Mutations in a minibinder against an Mrr N-terminal domain

The target is the Mrr N-terminal domain-containing protein from Maridesulfovibrio ferrireducens.

Target sequence: MINTPKFYDLMTPVLRVLESLGGSANILEITEHIVNHLYLTEKAAKYLNNPGRTHQTKLECRIYHANKYLCCYGVLEEIEPDIWGLTDKYEPGMIVTHDHIIKAAMEKLTA

Starting binder sequence: MTLEEKKKELSEEAVKRALEKFEELLAEAGGKPSEKEKREILKELEKYILAFFIVPGHGGLGDEPELVNRVVEKVSRIAQKVMNQ

Here is the predicted structure of the unmutated complex.
């Protein structure tokens, strides 16, 4: 069984990768660097999300999903189509956890 | 209740709540949003839907990208039709 990281285990790695890439990158660049950052196997990195219907890997899909939640949290933005950049709310070394996302979501739904 | 029944119920609730939020956002723009305001409304709706699926009690469905995306696409399509009339 191929164990692809969950979106909440990818959020902080995305931020670190973007920081190292100068603050912005497209999904392919982020994904490639995530593979190296987390020491993922080639098999895990190439595992397809929906074989026969898409070329998207499961990892790429989950990174995209992590990016969406990071945008919701405010530390990431899609500056242009498929250009993901750190916002001025990002602080070097920042950690974003599953609990941080849940807390922000609860505040958003009650506001 | 099965997992699939739970997904359906939560997806329907998410759509309902997001469309209620859409009505609020549209009213704040005076009912005739500029092209910039339309884009901002769609982004805000997506954030609202993401928040809905991740809160406790929603079965961890926030980790179901395809489910969440289907709801976002449906709500966005409806909102775009309304705003572009």
């Amino acid at each position: 069984m191929i164990n692809t990281p969950k979106f909440y285990d990818l959020m902080t790695p995305v931020l670190r990768v973007l920081e190292s890439l100068g603050g912005s990158a497209n999904i392919l660049e982020i994904t490639e660097h995530i593979v190296n950052h987390l020491y993922l196997t080639e098999k895990a990195a190439k595992y397809l999300n929906n074989p026969g219907r898409t070329h998207q890997t499961k990892l790429e899909c989950r990174i995209y999903h992590a990016n969406k939640y990071l945008c919701c949290y405010g530390v990431l933005e899609e500056i242009e189509p498929d250009i993901w950049g750190l916002t001025d709310k990002y602080e070097p070394g920042m950690i974003v956890t599953h609990d941080h996302i849940i807390k922000a979501a609860m505040e958003k739904l009650t506001a | 209740m099965t997992l699939e029944e739970k997904k359906k119920e939560l997806s329907e609730e998410a759509v309902k709540r997001a469309l209620e939020k859409f009505e609020e956002l549209l009213a704040e723009a005076g009912g005739k949003p500029s092209e910039k305001e339309k884009r901002e409304i769609l982004k805000e709706l997506e954030k609202y839907i993401l928040a809905f699926f991740i809160v406790p009690g929603h079965g961890g469905l926030g980790d179901e990208p395809e489910l969440v995306n289907r709801v976002v696409e449906k709500v966005s399509r409806i909102a775009q039709k309304v705003m572009n009339q």

Every structure and binding effect described here is a computational prediction, not a measurement.

With E to F at position 46 in place, the binder is predicted to fall far short of the incumbent, which is the starting design. E46, in the binder's second helix, lies against target K68 and forms a salt bridge with it. Phenylalanine could cover the lysine's hydrocarbon stem but cannot pair with its charge. The mutant cannot be placed on the target with confidence, which suggests that the charge pair matters.

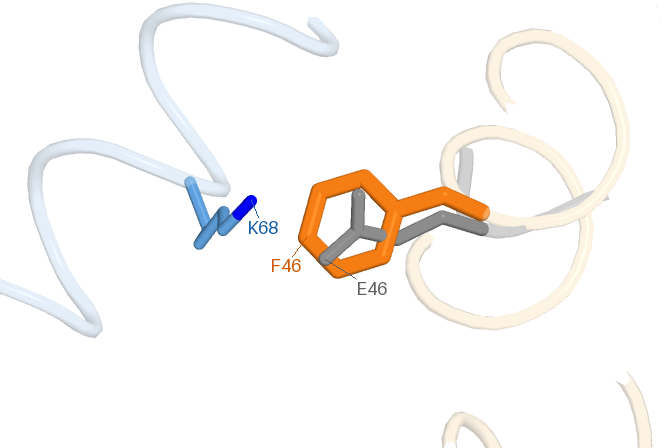
E to F at position 46 beside target K68, laid onto the earlier design's pose, with the old side chain gray, the new one orange and target residues blue. In every panel, a dashed line is a polar contact in that particular model; the discussion ignores those that don't recur across predictions.

L to A at position 50 seems to diminish predicted affinity severely. Binder L50, a turn further along the same helix, nestles against target K68, Y69 and C72 and has a backbone-mediated hydrogen bond with Y69. The mutant has no reliable binding geometry. A methyl group probably fills too little of the space that leucine occupies.

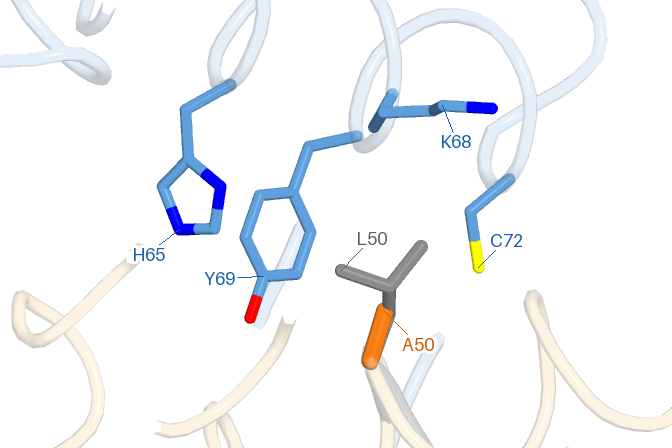
L to A at position 50, laid onto the earlier design's pose, with target H65, K68, Y69 and C72.

The next mutant combines L to I at position 50 with P to S at position 65, and its predicted binding parallels that of the incumbent. Binder P65, in the third helix, originally rests on target C61 and H65. The mutant sits differently on the target, and neither I50 nor S65 keeps a consistent contact. The tie therefore does not show that the original interface tolerates either mutation, and neither is kept.

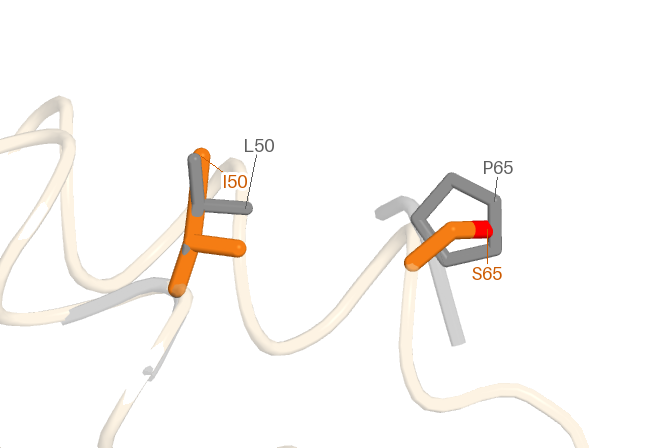
L to I at position 50 and P to S at position 65, with the old binder laid onto the new pose and no target residue near enough to draw.

Introduced into this binder, I to V at position 54 is a predicted improvement for binding. Binder I54, late in the second helix, reaches a largely hydrophobic patch formed by target F7, Y69, H98, I101 and I102. Valine retains F7, Y69 and I101 but gives up H98 and I102. The gain comes with less contact, so one possible reading is that isoleucine is a little too large and valine seats more comfortably. This mutant becomes the incumbent.

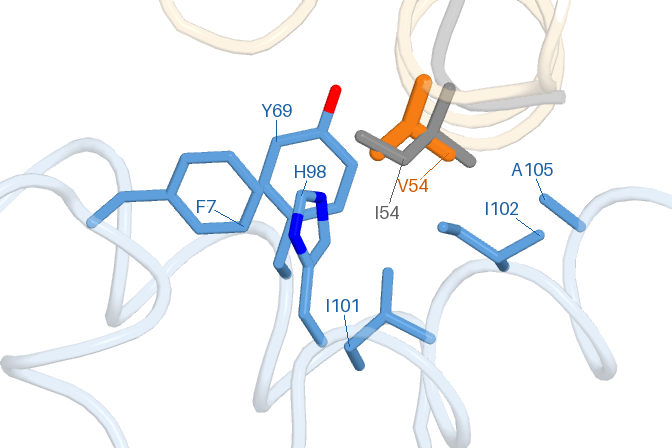
I to V at position 54, with target F7, Y69, H98, I101, I102 and A105.

Judged against the incumbent, K to P at position 47 confers improved binding in the model. Both the lysine and the proline, in the binder's second helix, touch target C72 and K108, so the contacts do not explain the difference. Removing a positive charge next to K108 may relieve repulsion, enough to offset the strain that proline usually brings to a helix. P47 is carried forward alongside V54.

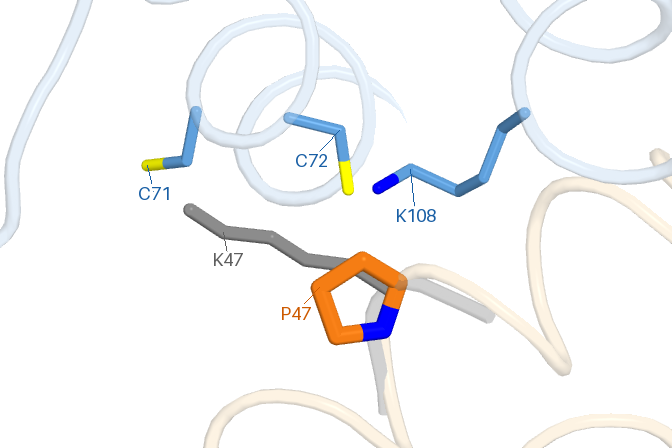
K to P at position 47, with target C71, C72 and K108.

With T to S at position 2 in place, the binder appears to match the incumbent in predicted binding. Neither residue, at the binder's N-terminus, engages the target consistently, which fits the neutral result. T2 is retained.

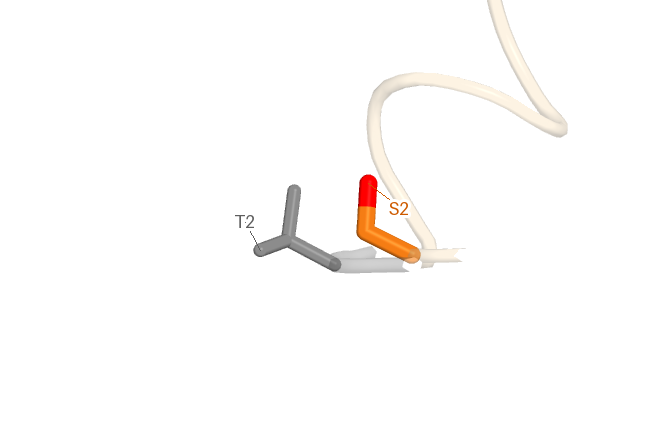
T to S at position 2, with no target residue near enough to draw.

V to A at position 54 seems to diminish computed affinity. In the incumbent's current model, binder V54 touches target Y69, I101 and I102, whereas alanine reaches only Y69. Binder V55 also loses target A105, and a new contact between binder A51 and target K108 evidently does not compensate. Together with the isoleucine result, this suggests a preferred size, with valine large enough to reach the patch without crowding it. V54 stays.

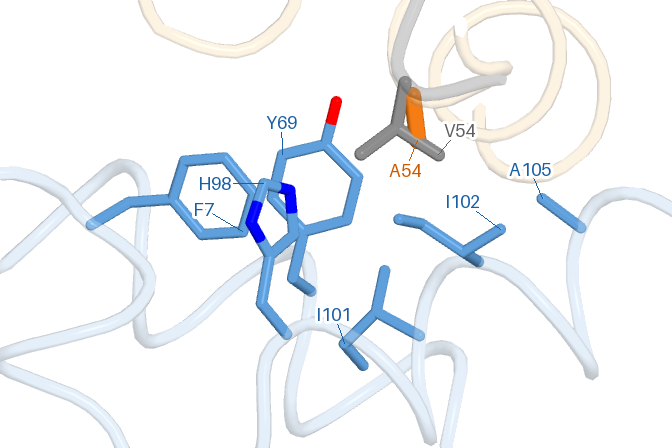
V to A at position 54, with target F7, Y69, H98, I101, I102 and A105.

The mutant with E to R at position 44 underperforms the incumbent in predicted binding. Binder E44, in the second helix, forms a salt bridge with target K108. Arginine finds no lasting partner, and a hydrogen bond from binder D63 to the backbone of target F7 also disappears. Replacing an attractive charge with a repulsive one near K108 is the likely cause, and E44 is retained.

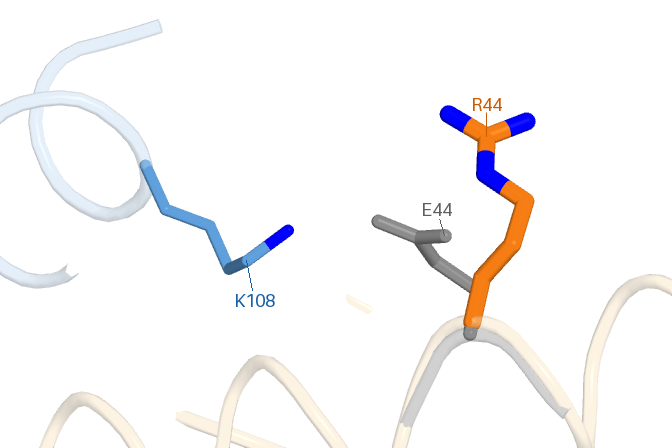
E to R at position 44, with target K108.

Introduced together, P to F at position 47 and H to N at position 58 are an improvement for modelled binding. Binder F47 keeps the proline's contacts with target C72 and K108 and extends to C71. Elsewhere, binder A51 gains target K108 while binder P56 loses target M106. Position 58 lies in a binder loop and holds no stable contact as either residue. An aromatic ring suits the cysteines and the lysine stem, making F47 the more plausible contributor, but this mutant cannot separate the two mutations. Both enter the incumbent.

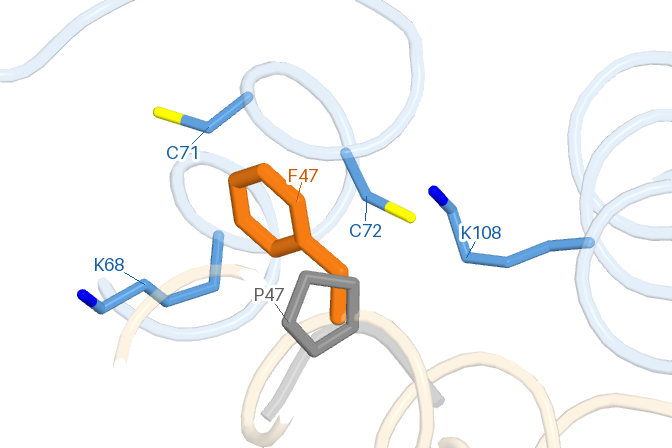
P to F at position 47, with target K68, C71, C72 and K108.

Judged against that incumbent, F to R at position 47 confers greatly diminished predicted binding. Arginine keeps target C72 but loses C71 and K108. Binder A51 also loses K108 and binder V54 loses target F7, although binder L50 regains C72. As with the original lysine, a positive side chain seems poorly suited to a site near target K68 and K108, and here it also replaces a broad nonpolar face. F47 stays.

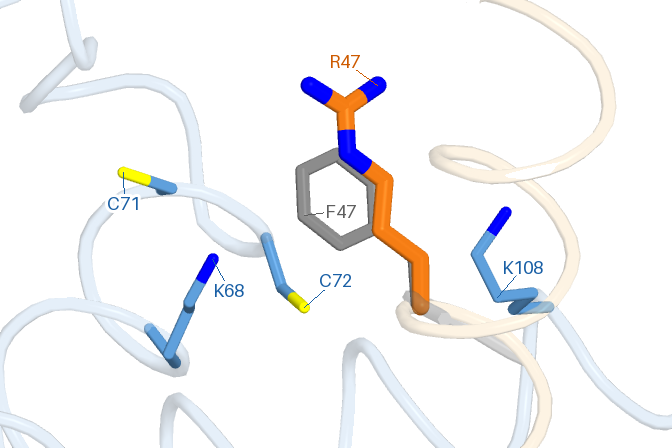
F to R at position 47, with target K68, C71, C72 and K108.

With L to Q at position 50 and E to R at position 64 in place, the binder is predicted to underperform the incumbent by a wide margin. Binder L50 lies against target K68 and Y69, while E64, in the loop before the third helix, only grazes target H65. The mutant yields no trustworthy placement. A polar amide in the leucine's site is a reasonable suspect given the alanine result, but the charge reversal at position 64 may also contribute. Neither mutation is kept.

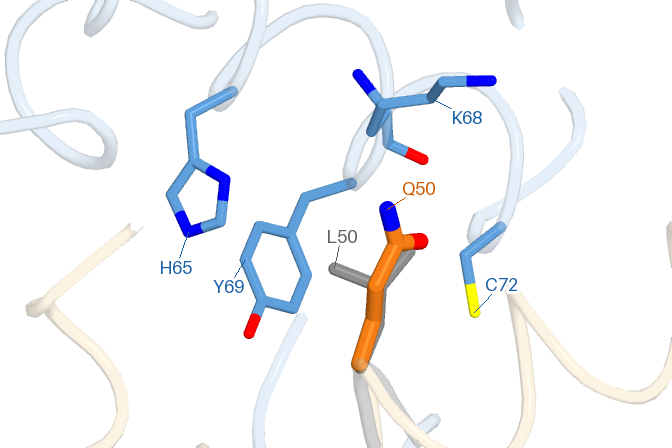
L to Q at position 50, laid onto the earlier design's pose, with target H65, K68, Y69 and C72.

K to E at position 74 seems to leave predicted affinity intact. This residue of the binder's third helix has no persistent contact with the target in either form, so the reversed charge probably goes unfelt at the interface. The incumbent keeps K74.

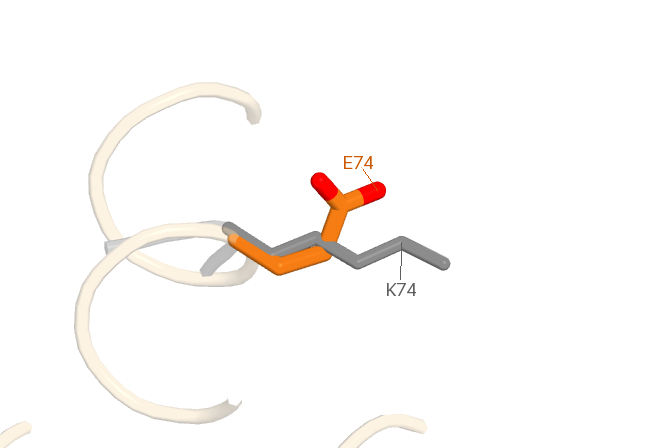
K to E at position 74, with no target residue near enough to draw.

The mutant carrying E to K at position 24 and E to D at position 64 outperforms the incumbent in computed binding. Position 24, in the binder's first helix, is not engaged with the target before or after, and the shorter D64 gives up the glancing contact with target H65. Binder V54 loses target F7, and binder D63 loses its hydrogen bond to the F7 backbone. These contacts do not account for the gain, and neither mutation can be credited alone. Both are carried forward.

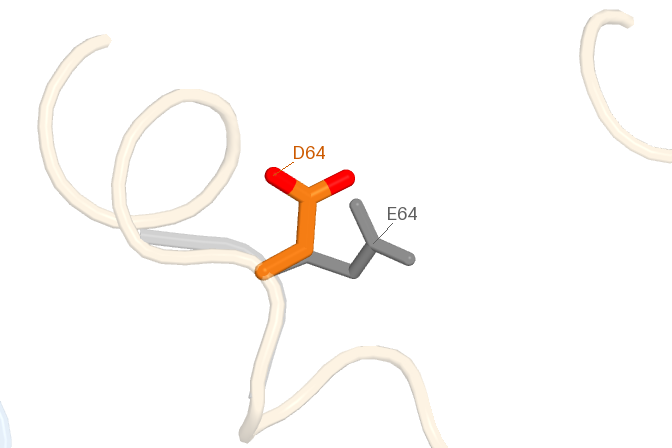
E to D at position 64, with no target residue near enough to draw.

Introduced into this binder, F to W at position 53 is a major setback for predicted binding. Both rings, on the binder's second helix, only brush target Y69. The losses appear in the following loop, where binder G62 no longer makes its backbone hydrogen bond to target H65 and binder D63 no longer rests on target F7. The larger indole may displace that loop, so a residue with little direct contact can still shape the interface. F53 is retained.

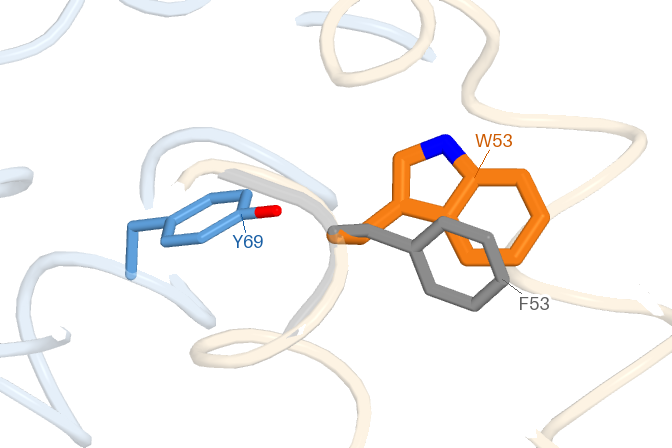
F to W at position 53, with target Y69.

Judged against the incumbent, L to I at position 50, this time alone, confers sharply diminished binding in the model. Isoleucine still touches target Y69 but loses the hydrogen bond with it and the contact with target K68. The bond from binder G62 to target H65 also goes, while binder N69 forms a new one to H65. The two side chains are equal in size and similarly nonpolar, so shape is the likely issue: isoleucine branches closer to the backbone. The earlier tie involving I50 came with S65 and a different pose, and does not conflict with this reading. L50 stays.

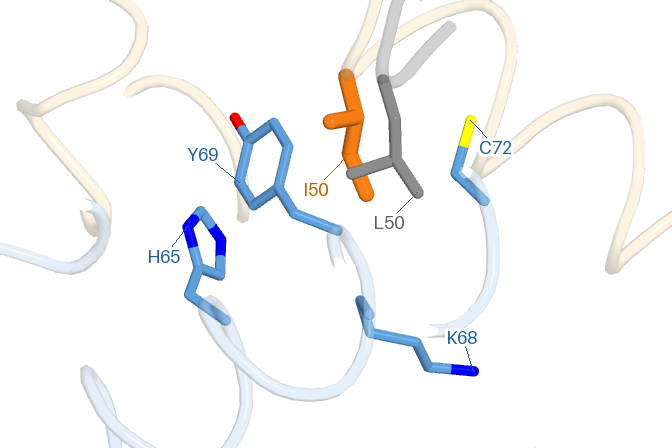
L to I at position 50, with target H65, K68, Y69 and C72.

With F to L at position 47 in place, the binder appears to underperform the incumbent in predicted binding. Leucine touches target C71, C72 and K108 just as phenylalanine does, but binder V54 loses target I102. The flat ring may cover this surface more fully or help hold the helix in position. This comparison supports a contribution from F47 itself, and it is retained.

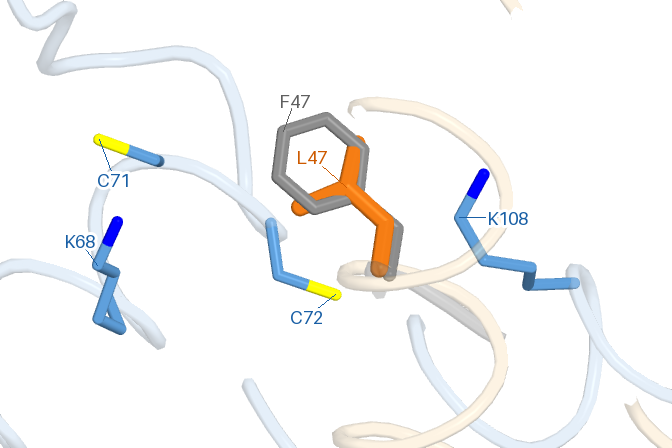
F to L at position 47, with target K68, C71, C72 and K108.

The best design overall is the incumbent that gained K24 and D64. It differs from the start by E to K at position 24, K to F at position 47, I to V at position 54, H to N at position 58 and E to D at position 64. It is predicted to bind far better than the starting design, and its interface is modelled with confidence.

Final binder sequence: MTLEEKKKELSEEAVKRALEKFEKLLAEAGGKPSEKEKREILKELEFYILAFFVVPGNGGLGDDPELVNRVVEKVSRIAQKVMNQ

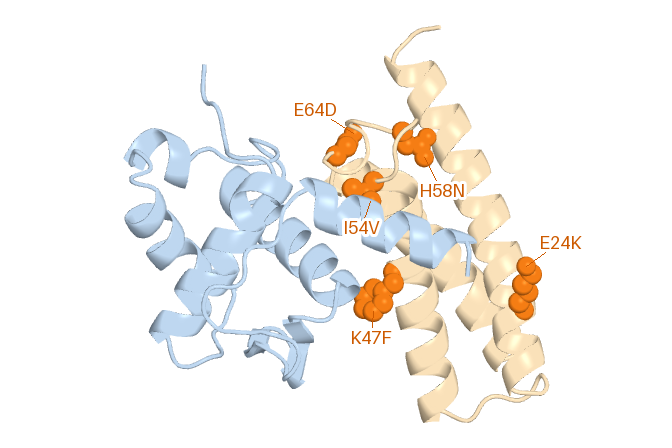
The final complex, with the target pale blue, the binder pale orange and the side chains that differ from the start shown as orange spheres.

The predictions favor a binder whose second helix presents closely fitted nonpolar side chains, with acidic residues facing the target's lysines. The preferred residues are phenylalanine at position 47 against target C71, C72 and K108, leucine at position 50 against target K68 and Y69, and valine at position 54 against target Y69, I101 and I102. Glutamate is favored at position 46, where it pairs with target K68. It also beats arginine at position 44, although its salt bridge to target K108 is not evident in the final model.

The rest of the interface is less well tested. Binder Y48, A51, V55 and P56 together cover the target helix bearing I102, A105, M106 and L109. Binder G62, P65 and V68 surround target H65, binder D63 pairs with target K6, and binder E66 hydrogen-bonds to target N49 and N50. The predictions argue against positive charge at positions 44 and 47, loss of the acid at 46, a smaller or differently branched side chain at 50, a larger ring at 53, and either isoleucine or alanine in place of valine at 54.